Researcher: The target is a glycosyl transferase from Bacillales.

Target sequence: MSLPIVFIHRTAEEHVGLCMQQAKYSNPSSRVILIGSPENKYLSTGNTEHFLLSHFYQSAQAFSHVYKHSTSNTYEYNLFCFQRWFILRDFMRNQGIERCCYLDSDVMLFTDISKRYNEEFDDFTFEYTWTTVCDLEKLNQFCDYATKFFRDPLHYETLLQFAKEIGDVPISDMVLFILFHNYALRRKATYGIVANGFFDHNLNCPFAPSCPQADSQDGKKQIYQKAGALFCKITGTTDYLPAHSLHFQGHAKAYIPFFGSQAIPNTDDFMFFDYATCKWVHAEP

Starting binder: SVQEFLNKIREEVKKSGNEFLEVLLDILLIQIYDQFEFNDPEDPEFQKWILKKLDRFAKFLQKFQ

In silico complex, binder last:
Amino acid sequence: MSLPIVFIHRTAEEHVGLCMQQAKYSNPSSRVILIGSPENKYLSTGNTEHFLLSHFYQSAQAFSHVYKHSTSNTYEYNLFCFQRWFILRDFMRNQGIERCCYLDSDVMLFTDISKRYNEEFDDFTFEYTWTTVCDLEKLNQFCDYATKFFRDPLHYETLLQFAKEIGDVPISDMVLFILFHNYALRRKATYGIVANGFFDHNLNCPFAPSCPQADSQDGKKQIYQKAGALFCKITGTTDYLPAHSLHFQGHAKAYIPFFGSQAIPNTDDFMFFDYATCKWVHAEP
Amino acid sequence: SVQEFLNKIREEVKKSGNEFLEVLLDILLIQIYDQFEFNDPEDPEFQKWILKKLDRFAKFLQKFQ
């Protein structure tokens, strides 16, 4: 059975549709699903599906009663970041889905995730939130973990105090993913590298937080192509790793249209994407 | 540079053998990278903001000597 690919997004933005189309292109046997709003139903075209977020909101609403806001981001923004995991869990239960791939709505997926399912992924694979491959059972454990974290004032207040000492770092769902994956489940951090390739953290970040640095141009990861496949080059080496997915955060969203599989040159020429001209140009090896 | 300073901090955390400090550094870096949603990574003022956050973490590390 192929692995469902799920996006959660509330607003009507064209890049969401492009990311869904790319996911379907690379995963033709997978369900590609947007859990969204009435306003963005039109983004689900062809062989993609749309469900209303409001139908899976009950436990997410309950979580809001224990959530404690501590970030400079808006209450609604940071709360929703946590609520996504409750919405996803409730959706999976409703649909009888035991395992899925979740993608942020600005992630382009270039690999068939179902072919990687039994080789490289675990029941809760990533410590970061932009790409998540997880079983329903482990996602439910994460939801319980997040609820207990905010209910226990000693643990919450202790972490908040440390965050303030090191620069007012907000308590977000990414923080709890790291704590859950690395410490509650006692798993080694992946840093987004699985199956000898990048499930990219952030295109805008040439230096990954704790993993090998990729080459960059103008503050963005330099992306190479050969024969329709995408690669990142490891800085200071001759090693190129496949880009299994790319995360086009913030201003990088503008580049999504140039990375669709139909827009990538499918030639044996070795090329890189030039962000200044928005064109694929020849690279010298 | 931001990268050079970060590399020094990573080495100090690794030498400590303290997994809690590794988690705290990861948390700091992820939160900084979340701000790329709203900021240009080539903006000198944003780079100064990043360096300030890293400097505070480096000073925090001194408390574990």
């Amino acid at each position: 059975m192929s692995l469902p690919i799920v996006f959660i997004h509330r607003t009507a933005e064209e890049h969401v549709g492009l990311c869904m189309q790319q996911a379907k292109y690379s995963n033709p046997s997978s369900r590609v699903i947007l859990i969204g709003s009435p306003e963005n139903k039109y983004l689900s075209t062809g062989n993609t599906e749309h469900f209303l977020l409001s139908h899976f909101y009950q436990s997410a609403q309950a979580f809001s009663h224990v959530y404690k806001h501590s970030t400079s981001n808006t209450y609604e923004y940071n709360l929703f970041c946590f609520q996504r995991w409750f919405i996803l869990r409730d959706f999976m239960r409703n649909q009888g889905i035991e395992r899925c791939c979740y993608l942020d709505s600005d992630v382009m997926l270039f690999t068939d995730i179902s072919k990687r399912y039994n080789e490289e992924f675990d029941d809760f694979t990533f410590e970061y939130t932009w790409t998540t491959v997880c079983d329903l059972e482990k996602l439910n454990q994460f939801c319980d973990y997040a609820t207990k974290f905010f209910r226990d004032p000693l643990h919450y207040e202790t972490l908040l105090q440390f965050a303030k000492e090191i620069g007012d770092v907000p308590i977000s769902d990414m923080v709890l993913f790291i704590l859950f994956h690395n410490y509650a489940l006692r798993r080694k951090a992946t840093y987004g590298i699985v199956a000898n390739g990048f499930f990219d953290h952030n295109l805008n970040c040439p230096f990954a937080p704790s993993c090998p640095q990729a080459d960059s141009q103008d503050g963005k990861k330099q992306i190479y192509q050969k024969a329709g496949a995408l690669f990142c080059k490891i800085t200071g080496t001759t090693d190129y790793l496949p880009a299994h997915s790319l995360h086009f955060q913030g201003h990088a969203k503008a580049y999504i249209p140039f990375f669709g599989s139909q827009a990538i040159p499918n030639t044996d020429d070795f090329m890189f994407f030039d962000y200044a001209t928005c064109k694929w140009v020849h690279a010298e090896p | 540079s931001v990268q050079e300073f970060l590399n020094k901090i990573r080495e100090e955390v690794k030498k400590s053998g303290n997994e809690f400090l590794e988690v705290l550094l990861d948390i700091l870096l992820i939160q900084i990278y979340d701000q790329f949603e709203f900021n240009d990574p080539e903006d000198p003022e944003f780079q100064k903001w990043i360096l300030k956050k890293l400097d505070r973490f480096a000073k925090f590390l001194q408390k574990f000597q």

Modeller: All structures and binding effects here are computed, so experiments might show something different.

Researcher: Binder Arg56, in helix 3, hydrogen-bonds to the backbone of the target's Lys164 and rests on Gly167. Does Arg56→Asn improve binding, or is it a liability?

Modeller: Neither; it is predicted to be neutral. Asparagine loses the hydrogen bond and only grazes Gly167, suggesting that bond contributes little. The starting binder remains the parent sequence.

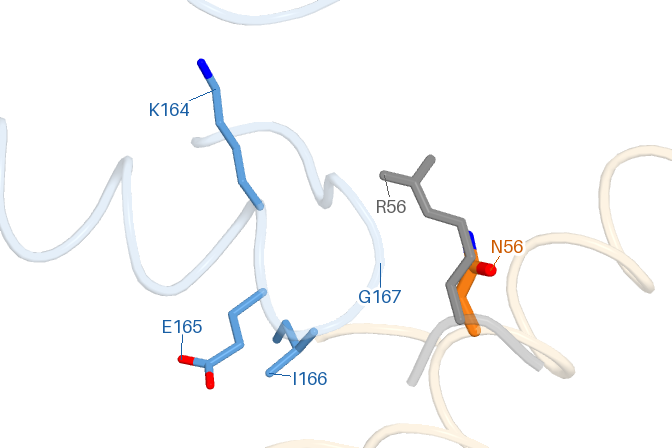
Arg56→Asn beside target Lys164 and Gly167, with the old side chain gray, the new one orange and target residues blue. Here and below, any dashes link polar atoms that lie close in one sampled model; the text counts only contacts that most of the models share.

Researcher: In binder helix 2, Leu29 lies against the target's Pro209, while nearby Phe38 just brushes its Asn73. Does Leu29→Pro/Phe38→Trp weaken or strengthen the association?

Modeller: It is predicted to weaken it, and is dropped. No reliable bound arrangement emerges. Proline lacks the backbone NH a helix needs, making it a plausible culprit, but tryptophan could also contribute.

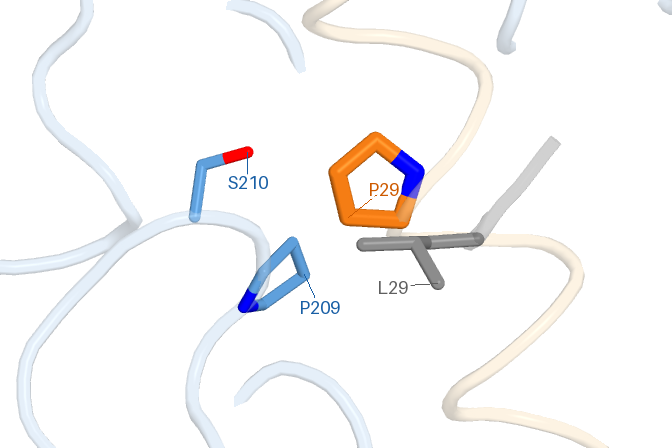
Leu29→Pro with target Pro209 and Ser210.

Researcher: Binder Val23 touches the target's Tyr183, Pro41 touches its Asn204, and Lys53 contacts its Gly167, with a hydrogen bond to that backbone. Would Val23→Tyr/Pro41→His/Lys53→Leu bind more weakly than the parent sequence, or more strongly?

Modeller: More weakly, by the prediction, so the parent sequence stays. The binder's placement is too uncertain to read contacts. Leucine cannot make lysine's side-chain hydrogen bond, and tyrosine may crowd valine's site, but the effects cannot be separated.

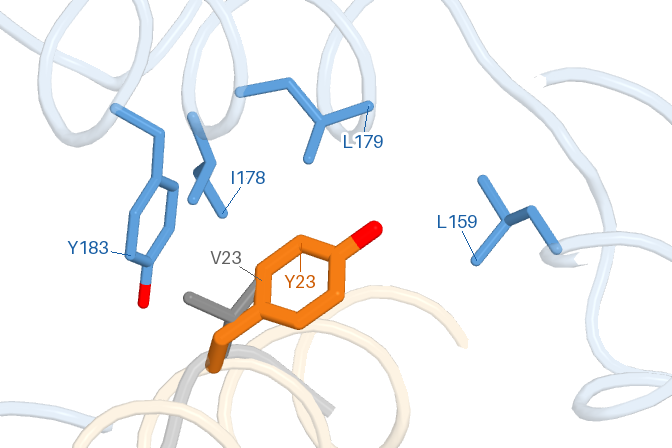
Val23→Tyr with target Ile178, Leu179 and Tyr183.

Researcher: Binder Phe20, in helix 2, sits against the target's Phe162. Is the Phe20→Asp mutant a better binder than the parent sequence?

Modeller: Yes, it is predicted to be far better, and becomes the parent sequence. Asp20 hydrogen-bonds to the target's Tyr183, whose hydroxyl is a natural donor for a carboxylate. Binder Val23, Asp26 and Leu28 also gain contacts with target Asn182, Ile178 and Ile166, respectively. I infer that exchanging a bulky ring for a small polar anchor lets the helix settle more closely.

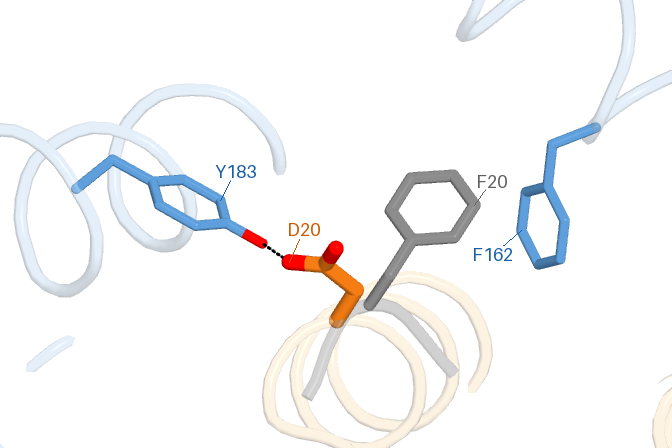
Phe20→Asp with target Phe162 and Tyr183.

Researcher: Binder Glu37 touches the target's Gln249, hydrogen-bonds to its Gly250 backbone and forms a salt bridge with Lys253, but lies near the like-charged Asp106. Pro41, in the binder's loop, meets target Asn204. If I introduce Glu37→Tyr/Pro41→Ile, does binding go down?

Modeller: No, predicted binding goes up, and both substitutions carry forward. Tyr37 lies against target Gln249 and Gly250, shedding both the attraction and the repulsion. Ile41 reaches target Pro206, Phe207 and Gly219, a largely nonpolar patch that should suit it, though binder Leu28 loses target Ile166. Neither substitution can take sole credit.

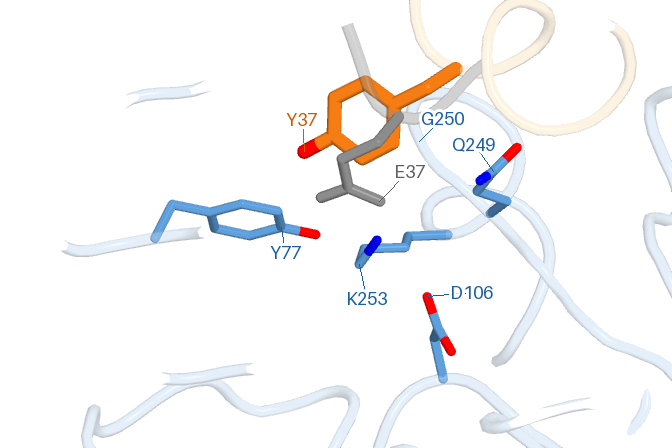
Glu37→Tyr with target Asp106, Gln249, Gly250 and Lys253.

Researcher: Binder Gln31 contacts the target's Val169 and Pro170 and hydrogen-bonds to its Asp168 backbone. Binder Asp34 touches target Met174 and hydrogen-bonds to Gln249, while Tyr37 covers Gln249 and Gly250. Does Gln31→His/Asp34→Ser/Tyr37→Glu help, or is it a liability?

Modeller: It improves predicted binding, giving a new parent sequence. His31 keeps the Val169 and Pro170 contacts, Ser34 only skims Met174 and Gln249, and the restored Glu37 touches the same pair as tyrosine. Both hydrogen bonds disappear, while binder Ile27 gains target Ile166. Removing a charge beside nonpolar Met174 may help, but the contacts don't settle the cause.

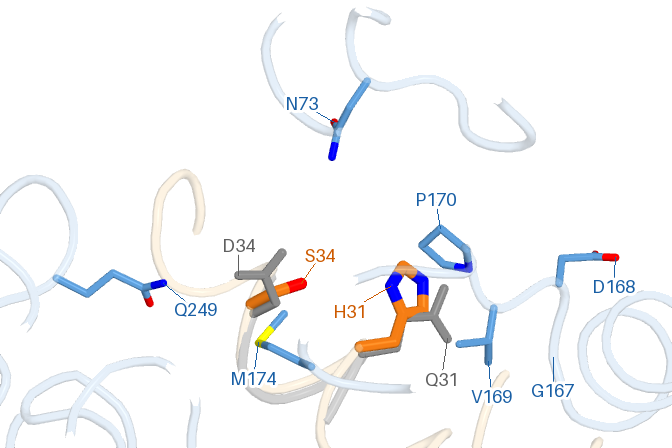
Gln31→His/Asp34→Ser with target Asp168, Val169, Pro170, Met174 and Gln249.

Researcher: Binder Leu6 rests on the target's Phe207, Asp26 touches its Ile178 and hydrogen-bonds to Tyr191, and Phe64 has no lasting contact. Does Leu6→Tyr/Asp26→Gln/Phe64→Tyr weaken or strengthen the association?

Modeller: Neither, in the prediction, so it is not kept. Tyr6 grazes target Ala208 and Pro209, Gln26 retains only Ile178, and Tyr64 brushes Phe162. Binder Gln3 gains a hydrogen bond to the target's Ala208 backbone and Arg10 reaches Tyr191, perhaps offsetting the losses.

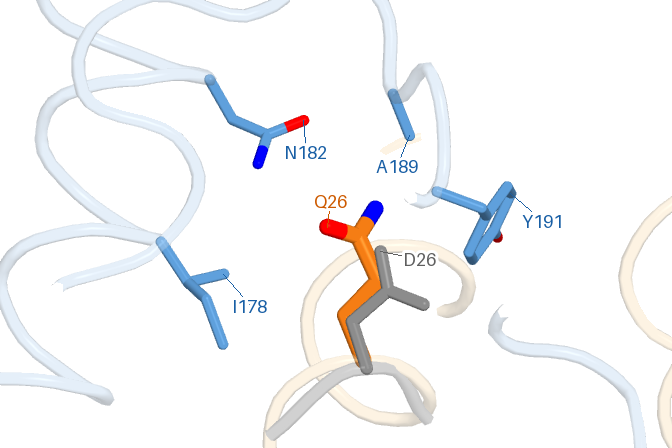
Asp26→Gln with target Ile178 and Tyr191.

Researcher: Binder Tyr33, in helix 2, contacts the target's His201, Cys205, Phe207 and Pro209, and its backbone hydrogen-bonds to Asn202. Would Tyr33→Asn bind more weakly or more strongly?

Modeller: Probably neither; the predictions are roughly equal, and tyrosine stays. Asn33 hydrogen-bonds to target His201 and Asn202. These polar partners apparently let an amide make up for the ring's lost packing.

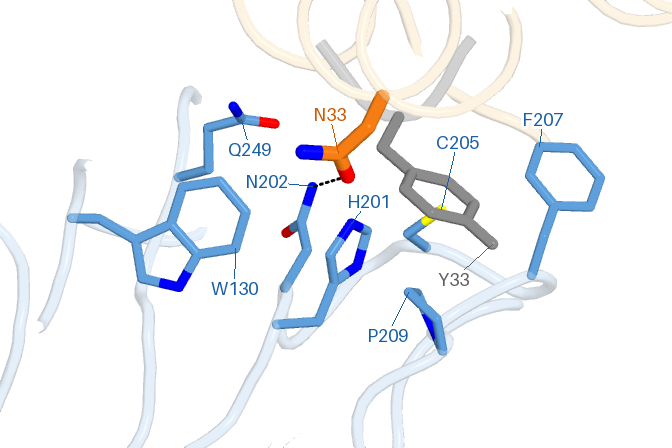
Tyr33→Asn with target His201, Asn202, Cys205, Phe207 and Pro209.

Researcher: Binder Leu24 touches the target's Phe162 and Ile166, Ile41 its Phe207 and Gly219, and Phe57 its Ile166. Is Leu24→Phe/Ile41→Leu/Phe57→Leu a better binder?

Modeller: No, it is predicted to be far poorer, and is discarded. Phe24 keeps Phe162 but loses Ile166, Leu41 swaps Gly219 for Pro206, and Leu57 still meets Ile166. Binder Asp26 also loses target Ile178. All three remain hydrophobic, so shape probably matters, though no single substitution can be blamed.

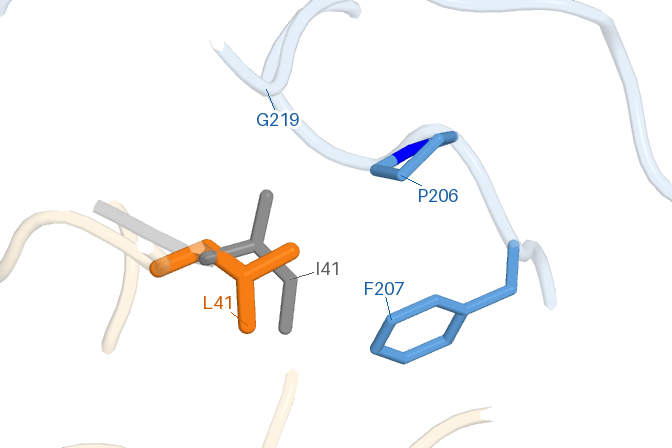
Ile41→Leu with target Pro206, Phe207 and Gly219.

Researcher: Binder His31 lies against the target's Val169 and Pro170. If I introduce His31→Phe, does binding go down?

Modeller: No, predicted binding holds steady, and histidine is retained. Phenylalanine covers the same pair, suggesting that either ring serves and extra hydrophobicity adds little.

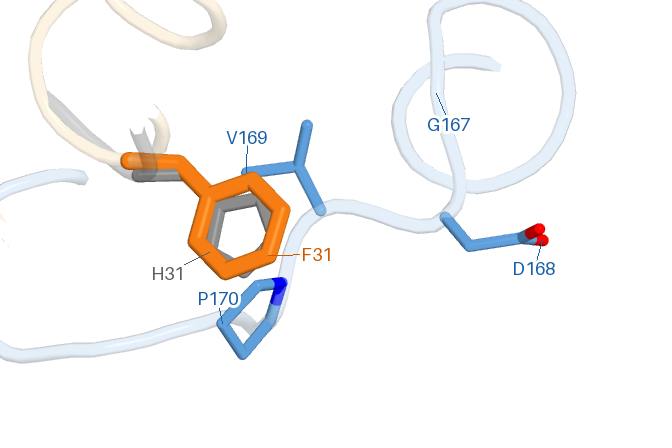
His31→Phe with target Val169 and Pro170.

Researcher: Binder Tyr33 still spans the target's His201, Cys205, Phe207 and Pro209, while loop residue Asn39 makes no consistent contact. Does Tyr33→Asn/Asn39→His improve binding, or is it a liability?

Modeller: It is computed to be neutral, leaving the parent sequence unchanged. Asn33 engages target Asn202 through both side chain and backbone, again seeming to compensate for the ring. His39 finds no steady partner either.

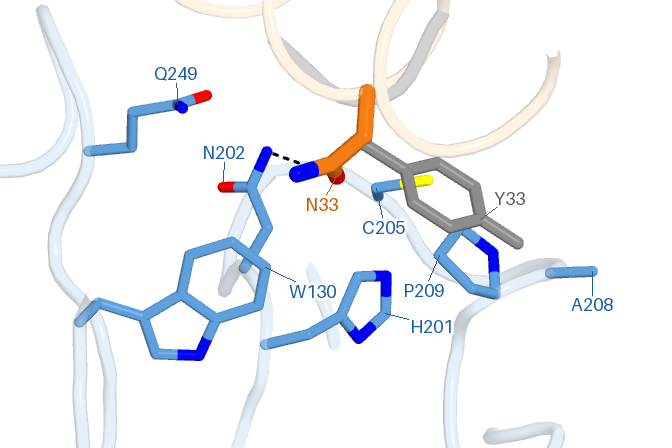
Tyr33→Asn with target His201, Asn202, Cys205 and Pro209.

Researcher: Binder Gln3 touches the target's Gln213, Leu28 only grazes its Ile166 and Val169, and His31 covers Val169 and Pro170. Does Gln3→Leu/Leu28→Trp/His31→Val weaken or strengthen the association?

Modeller: It weakens it greatly in the prediction, and is dropped. Leu3 moves to target Phe207, Trp28 presses on Ile166, and Val31 keeps histidine's partners. Meanwhile binder Val2, Leu24 and Asp26 lose target Phe207, Ile166 and Ile178, respectively. Tryptophan may displace its neighbours, and valine favors helices poorly, but neither is tested alone.

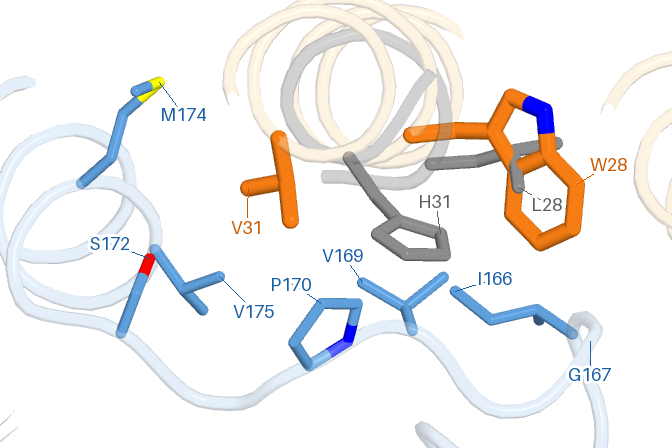
His31→Val/Leu28→Trp with target Ile166, Val169 and Pro170.

Researcher: Binder Tyr33 has its ring among the target's His201, Cys205, Phe207 and Pro209. Would Tyr33→Lys bind more weakly or more strongly?

Modeller: About equally, by the prediction, so tyrosine stays. Lysine runs along target Trp130, His201, Asn202 and Pro209 and hydrogen-bonds to Gln249. This mixed site seems to accept different balances of packing and hydrogen bonding.

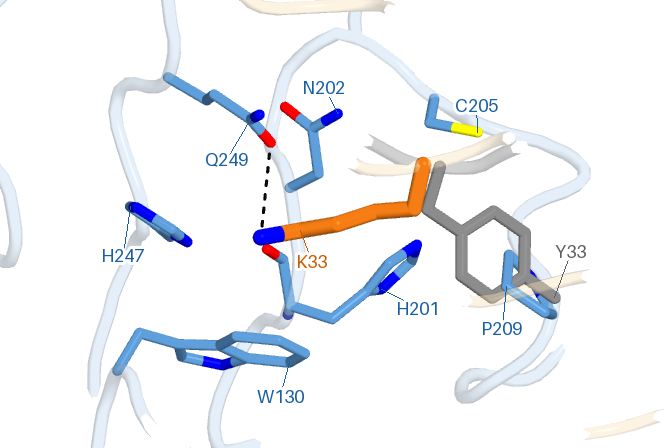
Tyr33→Lys with target Trp130, His201, Asn202, Pro209 and Gln249.

Researcher: Binder Arg10, in helix 1, touches the target's Pro209 and hydrogen-bonds to its backbone. Is Arg10→Tyr a better binder?

Modeller: No, they are predicted to be on par, and arginine remains. Tyrosine lies against target Pro209 and Ser210 without that hydrogen bond, while binder Tyr33 loses target Phe207 and Pro209. The new ring packing may balance those losses.

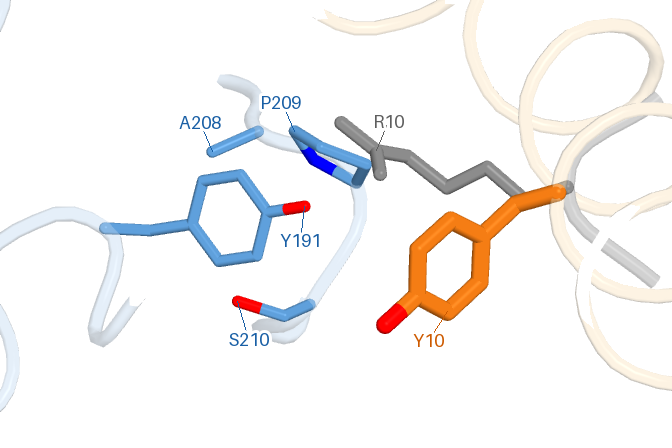
Arg10→Tyr with target Pro209 and Ser210.

Researcher: Binder Glu37 sits against the target's Gln249 and Gly250. If I introduce Glu37→Arg, does binding go down?

Modeller: No, it is expected to hold steady, so glutamate stays. Arginine keeps Gln249 and hydrogen-bonds to target Tyr77. Since either charge is tolerated, charge probably matters little here.

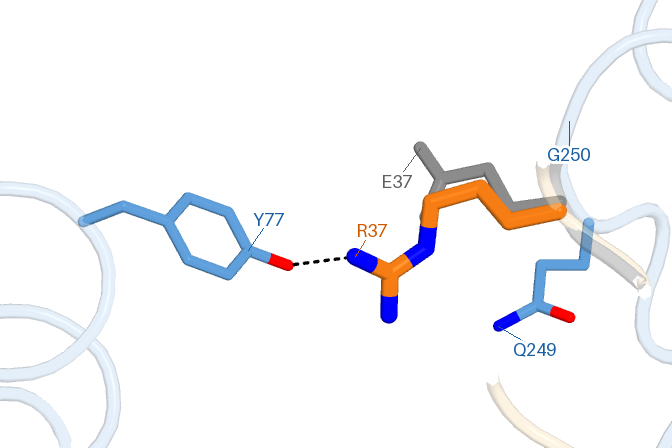
Glu37→Arg with target Tyr77, Gln249 and Gly250.

Researcher: Which design is best overall?

Modeller: The one carrying Phe20→Asp/Gln31→His/Asp34→Ser/Pro41→Ile. It is predicted to bind far better than the start, with a confidently modelled interface.

Final binder: SVQEFLNKIREEVKKSGNEDLEVLLDILLIHIYSQFEFNDIEDPEFQKWILKKLDRFAKFLQKFQ

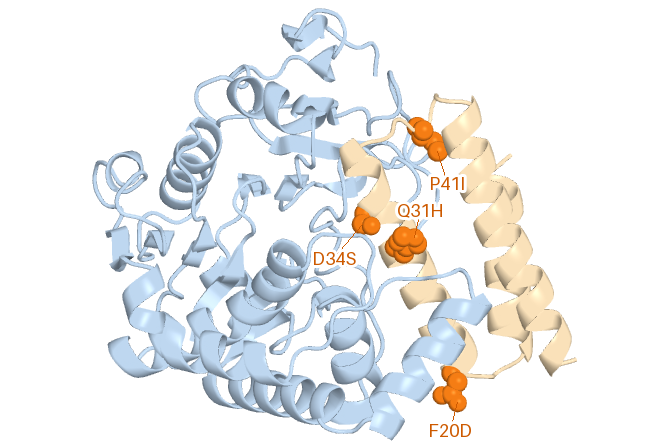
The final complex, with the target pale blue, the binder pale orange and side chains that differ from the start as orange spheres.

Researcher: What does this target want from a binder?

Modeller: The predictions favor nonpolar side chains of the right shape on two patches. Binder Leu24, Ile27, Ile30, Phe57 and Phe60 cover the target surface around Phe162, Ile166, Val169 and Ile178, while Val2, Leu6, Phe36 and Ile41 gather around its Phe207. The clearest single gain is aspartate at binder position 20, hydrogen-bonding to target Tyr183.

Histidine or phenylalanine suits binder position 31, and serine at 34 accompanies a gain. Positions 10, 33, 37 and 56 tolerate varied side chains. The predictions argue against phenylalanine at 20 and, less certainly because these come in combinations, against proline within helix 2, extra bulk at 23, 24 or 28, and reshaping several hydrophobic contacts at once.